Fitting a nanobody around a glutamate on a metal-associated domain

A glutamate sits on a beta strand in the middle of this binding site, its negative charge surrounded by small, hydrophobic and polar neighbours. It belongs to a heavy-metal-associated domain-containing protein from Cytophagales, and the sequence used here may be just one domain of that protein. The binder is a nanobody of 118 residues. Nothing has been assayed: the structures and all effects on binding are a model's predictions.

The target sequence: MERTEATIEALQLKVKGMSCQAGCANGIDNMLKQQDGIVKSTTTFDSGTSEIQYDKSKISEKEIIGLIEKRGFKAELKKEGK

The starting nanobody: QVQLVESGGGLVQAGGSLRLSCAASRSDYRLFSVGWYRQAPGKQRELVADILFFGDTNYADSVKGRFTIARDNAKNTAYLQMNSLKPEDTAVYYCNADLFGRPDGGLWGQGTQVTVSS

Folding the sequences together gives this model.
Amino acid sequence: MERTEATIEALQLKVKGMSCQAGCANGIDNMLKQQDGIVKSTTTFDSGTSEIQYDKSKISEKEIIGLIEKRGFKAELKKEGK
Amino acid sequence: QVQLVESGGGLVQAGGSLRLSCAASRSDYRLFSVGWYRQAPGKQRELVADILFFGDTNYADSVKGRFTIARDNAKNTAYLQMNSLKPEDTAVYYCNADLFGRPDGGLWGQGTQVTVSS
Repeated sequence: MERTEATIEALQLKVKGMSCQAGCANGIDNMLKQQDGIVKSTTTFDSGTSEIQYDKSKISEKEIIGLIEKRGFKAELKKEGK
Repeated sequence: QVQLVESGGGLVQAGGSLRLSCAASRSDYRLFSVGWYRQAPGKQRELVADILFFGDTNYADSVKGRFTIARDNAKNTAYLQMNSLKPEDTAVYYCNADLFGRPDGGLWGQGTQVTVSS
């Protein structure tokens, strides 16, 4: 495969309420990888951020924020890119 | 077929500097996360530094304050600026990067030799 479709985008979220890398941050990544449309995510406790590559034809940034907030954290858009 | 291309290695005196570059061989493949690793003879490959797409960085303790990872997304290139080099920095340095839309791990470069003489 040469190149993916133009529907693949990245976003960076600020995530508040995490207490550690292993339980909270890794838990967010494990949950996100189960969602259709998430290509990859890296959630980092020390920086309080989640960087997510996703297919916007399958899942929206609002849905991604909602999933993280459903687990008990606060999430807000910090940056987005194509 | 896309490959990662490393450059900038060489021989340098202790205290000197080198700048390594990593780029995809095809411009239509975008770098997502990028990391630099190194392997000295007889040792396991170790992470030196990495940088996420939006610029968040992480460094091995042994290089903090001396090395700086950076990226230029417009040029689809990542850089490792290595200052205050020490003989123990001598290793083959490898770039590893994820590409947009490819979930199955990143690509590795061929490696570039860095040799620091005392």

Residues are numbered sequentially along each chain, not by an antibody scheme. The glutamate is the target's Glu51, and the nanobody meets the site with its three binding loops, CDR1, CDR2 and CDR3. Every replacement is made in the nanobody, and each mutant is built on and compared with the baseline, the best design up to that point.

The first mutant changes leucine 52 to asparagine in CDR2 and glycine 101 to glutamine in CDR3. Leu52 rests against the target's Thr42 and Glu51, while the backbone of Gly101 hydrogen-bonds to the target's Gln53. Carrying both, the binder is predicted to attach far less firmly. The model cannot place it with confidence, so there are no new contacts to read. Lost hydrophobic surface or crowding at the glycine could be responsible.

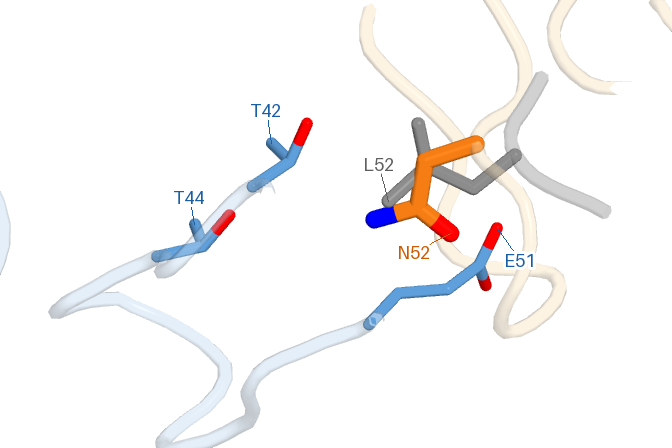
Leucine 52 to asparagine near the target's Thr42 and Glu51, with the old side chain gray, the new one orange and target residues blue. Each close-up shows one of several predicted models, with close polar atoms joined by dashes; the text follows the consensus of the predictions, so the two can differ.

Next come arginine 30 to lysine in CDR1 and phenylalanine 100 to tryptophan in CDR3. Arg30 hydrogen-bonds to the backbone of the target's Lys82, and Phe100 lies on its Ala10 and Gln53. This mutant shows improved predicted binding and becomes the baseline. Lys30 keeps the hydrogen bond, and Trp100 extends the old contacts to the target's Ile8, Glu9 and Lys82. The target's Lys40 also gains packing from the binder's Phe32 and loses it from Asp98. The larger ring plausibly helps by covering more of the strand, though neither replacement is tested alone.

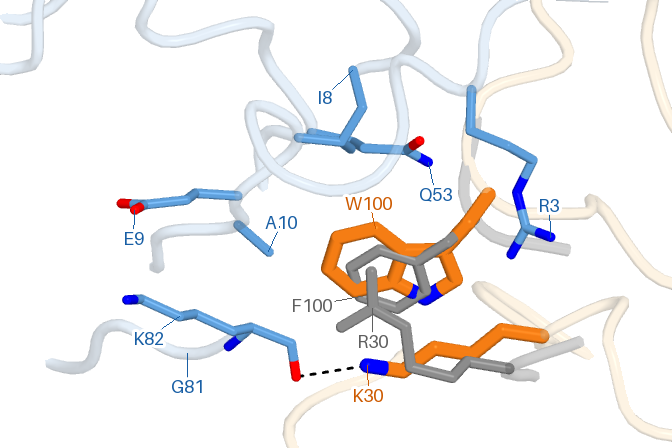
Phenylalanine 100 to tryptophan and arginine 30 to lysine, with the target's Ile8, Glu9, Ala10, Gln53 and Lys82.

In CDR2, aspartate 56 to tyrosine replaces a side chain that hydrogen-bonds to the target's Gln12. Should this replacement be made, recognition is expected to deteriorate sharply. No reliable pose emerges. A short carboxylate suits a glutamine's amide, and tyrosine probably holds its hydroxyl too far out to substitute.

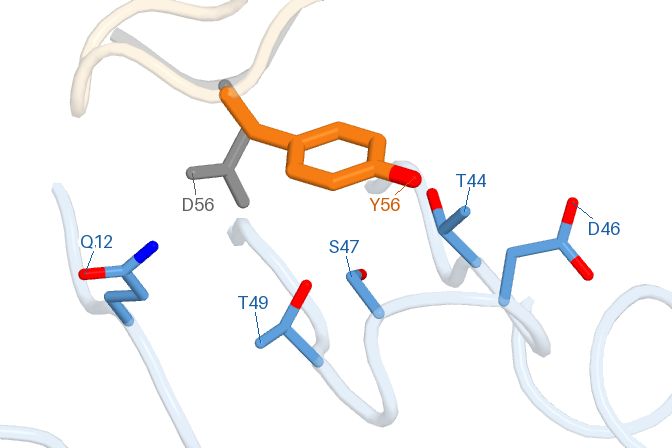
Aspartate 56 to tyrosine, with the target's Gln12 and Thr49.

Another CDR2 mutant pairs leucine 52 to phenylalanine with phenylalanine 54 to tyrosine. Leu52 covers the target's Thr42 and Glu51. Phe54 nestles among the target's Ala10, Leu11, Gln12, Glu51 and the stretch from Lys79 to Gly81, and its backbone hydrogen-bonds to Glu51. With these in place, the binder is predicted to fall far short of the baseline. Its position becomes uncertain. Both side chains grow, so either may run out of room.

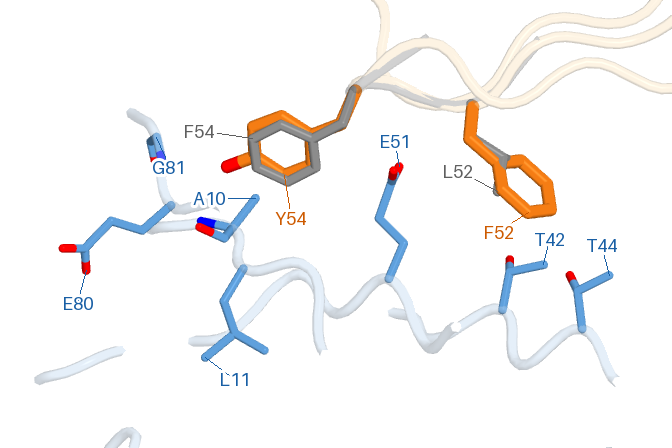
Leucine 52 to phenylalanine and phenylalanine 54 to tyrosine, with the target's Ala10, Leu11, Thr42 and Glu51.

Phenylalanine 53 to asparagine and phenylalanine 54 to asparagine alter adjacent CDR2 rings. Both touch the target's Ala10 and make backbone hydrogen bonds to its Glu51. The model classes this mutant as strongly affinity-lowering and finds no convincing arrangement. Asparagine could make the same backbone bonds, which suggests that the packing of one or both rings matters too.

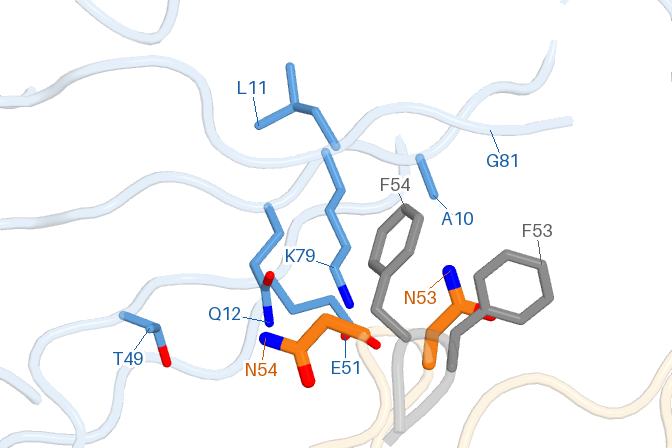
Phenylalanines 53 and 54 to asparagine, with the target's Ala10, Leu11, Gln12 and Glu51.

Phenylalanine 54 to asparagine returns, now with phenylalanine 32 to isoleucine in CDR1, where the old ring leans on the target's Lys40, Glu51 and Gln53. Carrying this pair, the binder is expected to hold much less firmly. It has no dependable pose. Losing flat surfaces around the target's Glu51 is a likely cause, but the two effects cannot be separated.

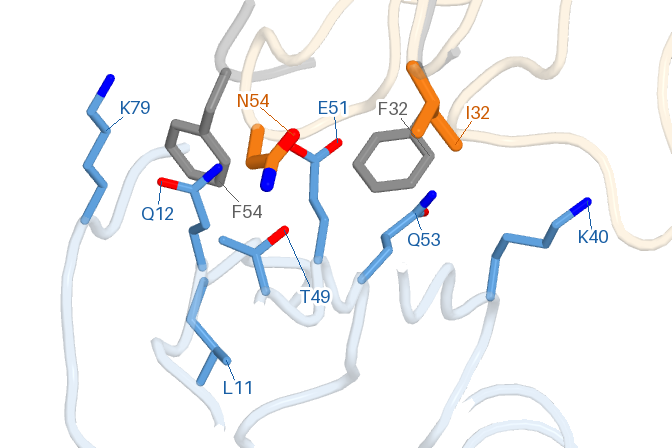
Phenylalanine 32 to isoleucine and phenylalanine 54 to asparagine, with the target's Gln12, Lys40, Glu51 and Gln53.

Phenylalanine 32 to tyrosine adds a hydroxyl to that same CDR1 ring beside the target's Lys40, Glu51 and Gln53. The mutant shows better computed binding and is the new baseline. Tyr32 lets go of Lys40, still packs on Glu51 and Gln53, and now hydrogen-bonds to Glu51. A hydroxyl is a natural donor for a carboxylate, and this bond probably explains the gain, which comes despite the binder's Arg102 drawing near the like-charged Arg3 of the target.

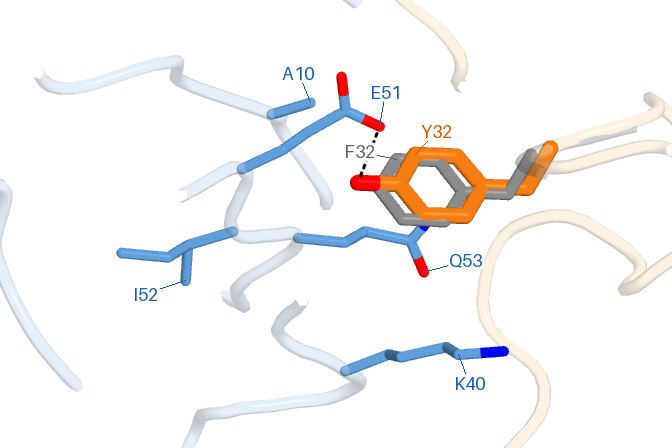
Phenylalanine 32 to tyrosine, with the target's Lys40, Glu51 and Gln53.

Leucine 52 to asparagine now appears alone, at the contact with the target's Thr42 and Glu51. Should it be made, predicted recognition deteriorates badly. The model cannot settle on a pose, so this replacement is damaging even without a change at Gly101. A shorter, polar side chain presumably covers the patch poorly.

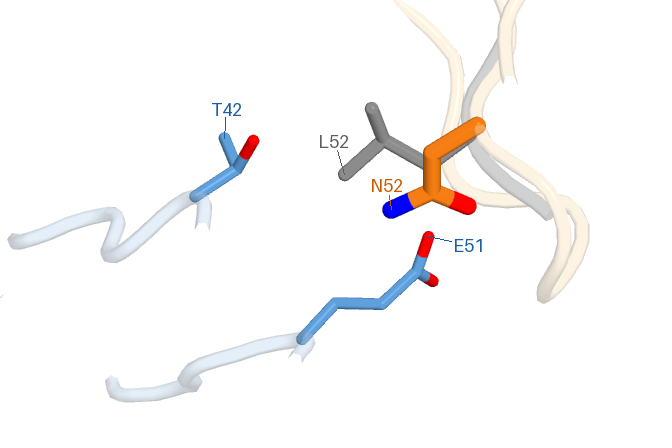
Leucine 52 to asparagine, with the target's Thr42 and Glu51.

Proline 103 to arginine alters a CDR3 residue that only grazes the target's Val39. With arginine in place, the binder greatly underperforms the baseline in the model. No trustworthy pose results, and so faint a contact does not explain the loss. Proline's rigidity may help shape the loop.

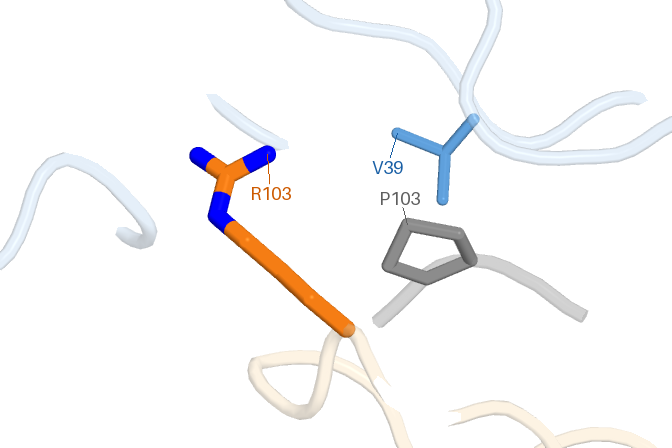
Proline 103 to arginine, with the target's Val39.

Leucine 52 to lysine brings a positive charge to the side chain lying on the target's Thr42 and Glu51. The replacement is predicted to be strongly affinity-lowering. The binder's placement is unresolved. An opposite charge near a glutamate is evidently not enough, perhaps because lysine's tip is costly to bury.

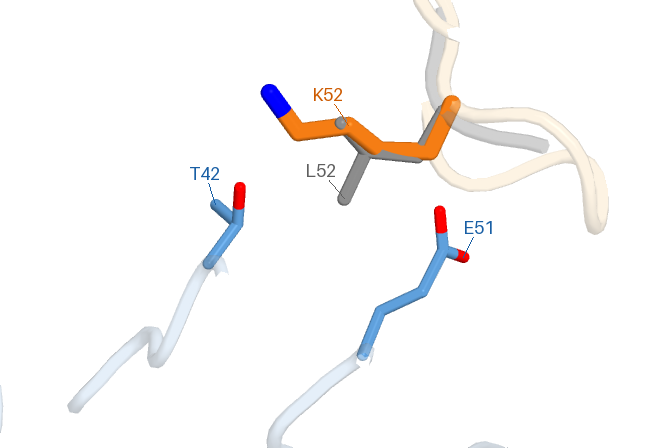
Leucine 52 to lysine, with the target's Thr42 and Glu51.

Phenylalanine 54 to lysine swaps the ring lodged among the target's Ala10, Leu11, Gln12, Glu51 and Lys79 to Gly81. Carrying it, the binder is computed to attach far less firmly. Again no pose is credible. This single replacement shows that the position matters on its own, probably because a plain hydrophobic ring fits the space closely.

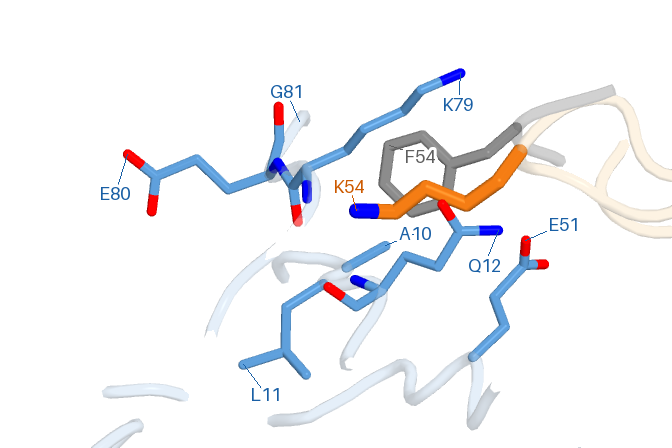
Phenylalanine 54 to lysine, with the target's Ala10, Leu11, Gln12, Glu51 and Lys79.

Tyrosine 32 to arginine comes with glycine 101 to glutamate. Tyr32 bonds to the target's Glu51 and packs there and on Gln53, which Gly101 holds through its backbone. The mutant shows greatly reduced predicted binding. Without a firm pose, the blame could lie with the missing ring, the added side chain, or both.

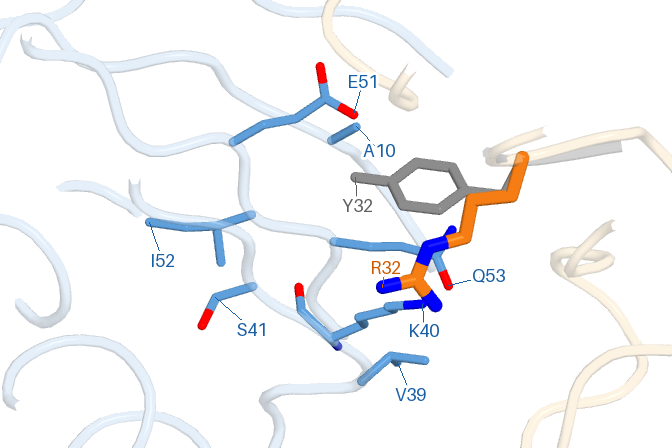
Tyrosine 32 to arginine, with the target's Lys40, Glu51 and Gln53.

Glycine 101 to lysine changes only the CDR3 residue whose backbone bonds to the target's Gln53. Should it be made, recognition is predicted to worsen greatly. The complex cannot be modelled confidently. Glycine permits tight turns and close approaches, and a need for either would fit the glutamine and glutamate mutants as well.

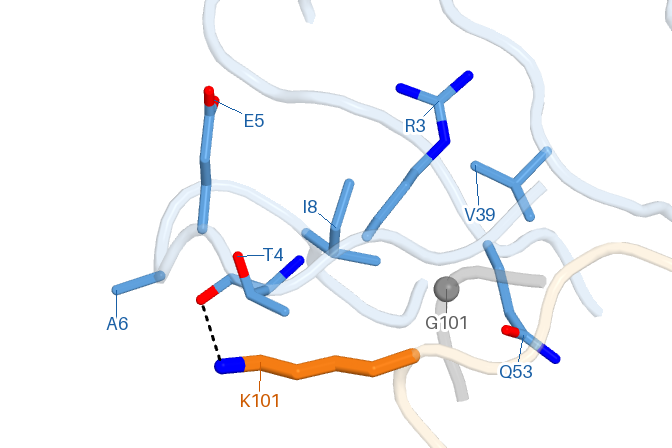
Glycine 101 to lysine, with the target's Ile8, Val39 and Gln53.

Tyrosine 32 to histidine puts a different ring against the target's Glu51 and Gln53. With histidine in place, the binder is expected to trail the baseline by a wide margin. Its pose is in doubt. Since phenylalanine is tolerated here without any hydrogen bond, histidine is probably too small or too polar to supply the packing.

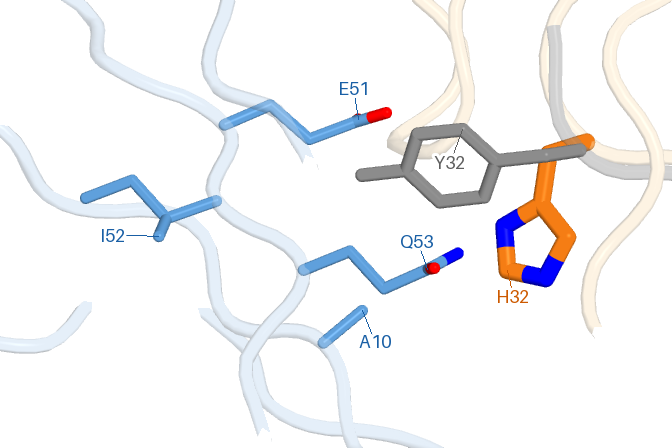
Tyrosine 32 to histidine, with the target's Ala10, Glu51 and Gln53.

Aspartate 98 to tryptophan replaces a CDR3 residue that packs against the target's Lys40 and forms a salt bridge with it. The model marks this as strongly affinity-lowering and offers no secure pose. Tryptophan cannot pair with the lysine's charge, and its bulk may also disturb the loop.

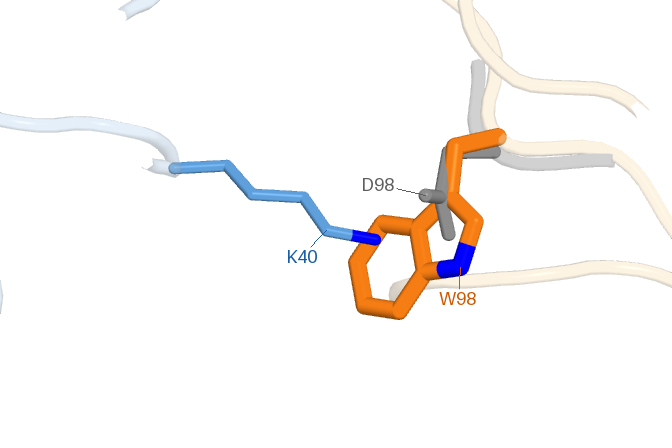
Aspartate 98 to tryptophan, with the target's Lys40.

Leucine 52 to methionine is combined with proline 103 to arginine. Leu52 sits on the target's Thr42 and Glu51, and Pro103 brushes its Val39. Carrying both, the binder is predicted to attach more firmly, and it becomes the baseline. Met52 keeps leucine's contacts, while Arg103 packs on Val39 and hydrogen-bonds to the backbone of the target's Ile38. The binder's Arg102 is also no longer close to the target's Arg3. Flexible, hydrophobic methionine may let the binder settle where the arginine can reach. Yet arginine alone fared much worse and methionine is untested alone, so the gain belongs to the pair.

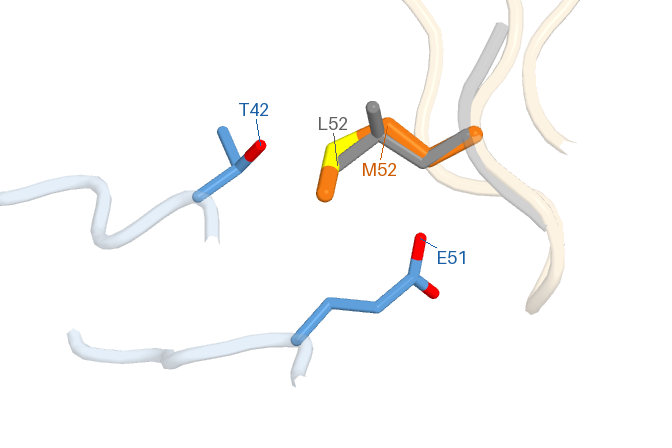
Leucine 52 to methionine, with the target's Thr42 and Glu51.

Phenylalanine 53 to threonine accompanies arginine 103 to phenylalanine. Phe53 touches the target's Ala10 and bonds through its backbone to Glu51, while Arg103 engages the target's Ile38 and Val39. This mutant shows much weaker modelled binding and no clear pose. It gives up a ring in CDR2 and a hydrogen-bonding side chain in CDR3, and either loss could matter.

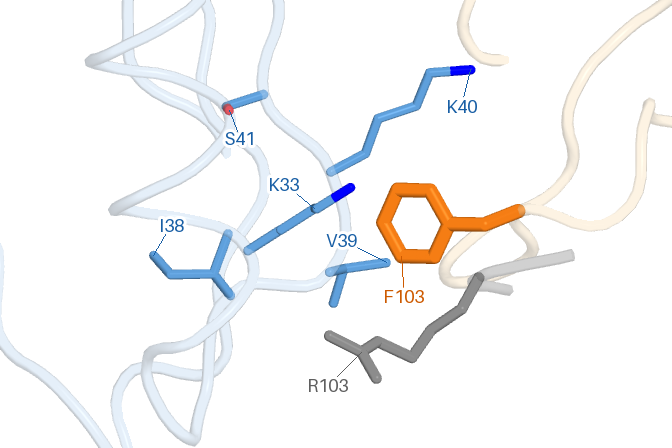
Arginine 103 to phenylalanine, with the target's Ile38, Val39 and Lys40.

The best design overall is therefore the one carrying Lys30, Tyr32, Met52, Trp100 and Arg103. It is predicted to bind far better than the starting nanobody, with a confidently modelled interface.

Its sequence: QVQLVESGGGLVQAGGSLRLSCAASRSDYKLYSVGWYRQAPGKQRELVADIMFFGDTNYADSVKGRFTIARDNAKNTAYLQMNSLKPEDTAVYYCNADLWGRRDGGLWGQGTQVTVSS

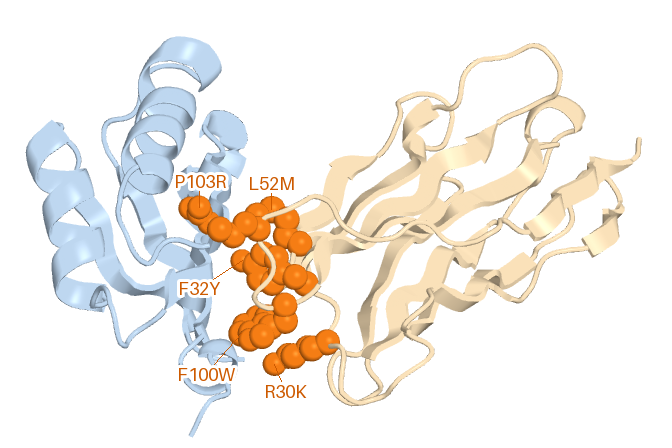
The whole final complex, with the target pale blue, the binder pale orange and the side chains that differ from the start as orange spheres.

The predictions favor a binder that surrounds the target's Glu51 with packing and neutral hydrogen bonds. That means tyrosine at binder position 32, a flexible hydrophobic side chain at 52, and phenylalanines at 53 and 54, whose backbones bond to the glutamate. The evidence for Phe54 is firmer, since Phe53 never changes alone.

Around that core, they favor aspartate at 56 for the target's Gln12, aspartate at 98 for its Lys40, and glycine at 101 beside its Gln53. Tryptophan at 100, covering the target's Ile8 to Ala10, is supported as part of a pair with Lys30, which makes no notable contact in the final model. Arginine at 103 is favored only alongside Met52. The changes to avoid are lysine or asparagine at 52, lysine at 54, histidine at 32, bulky rings in place of either aspartate, and long side chains at 101.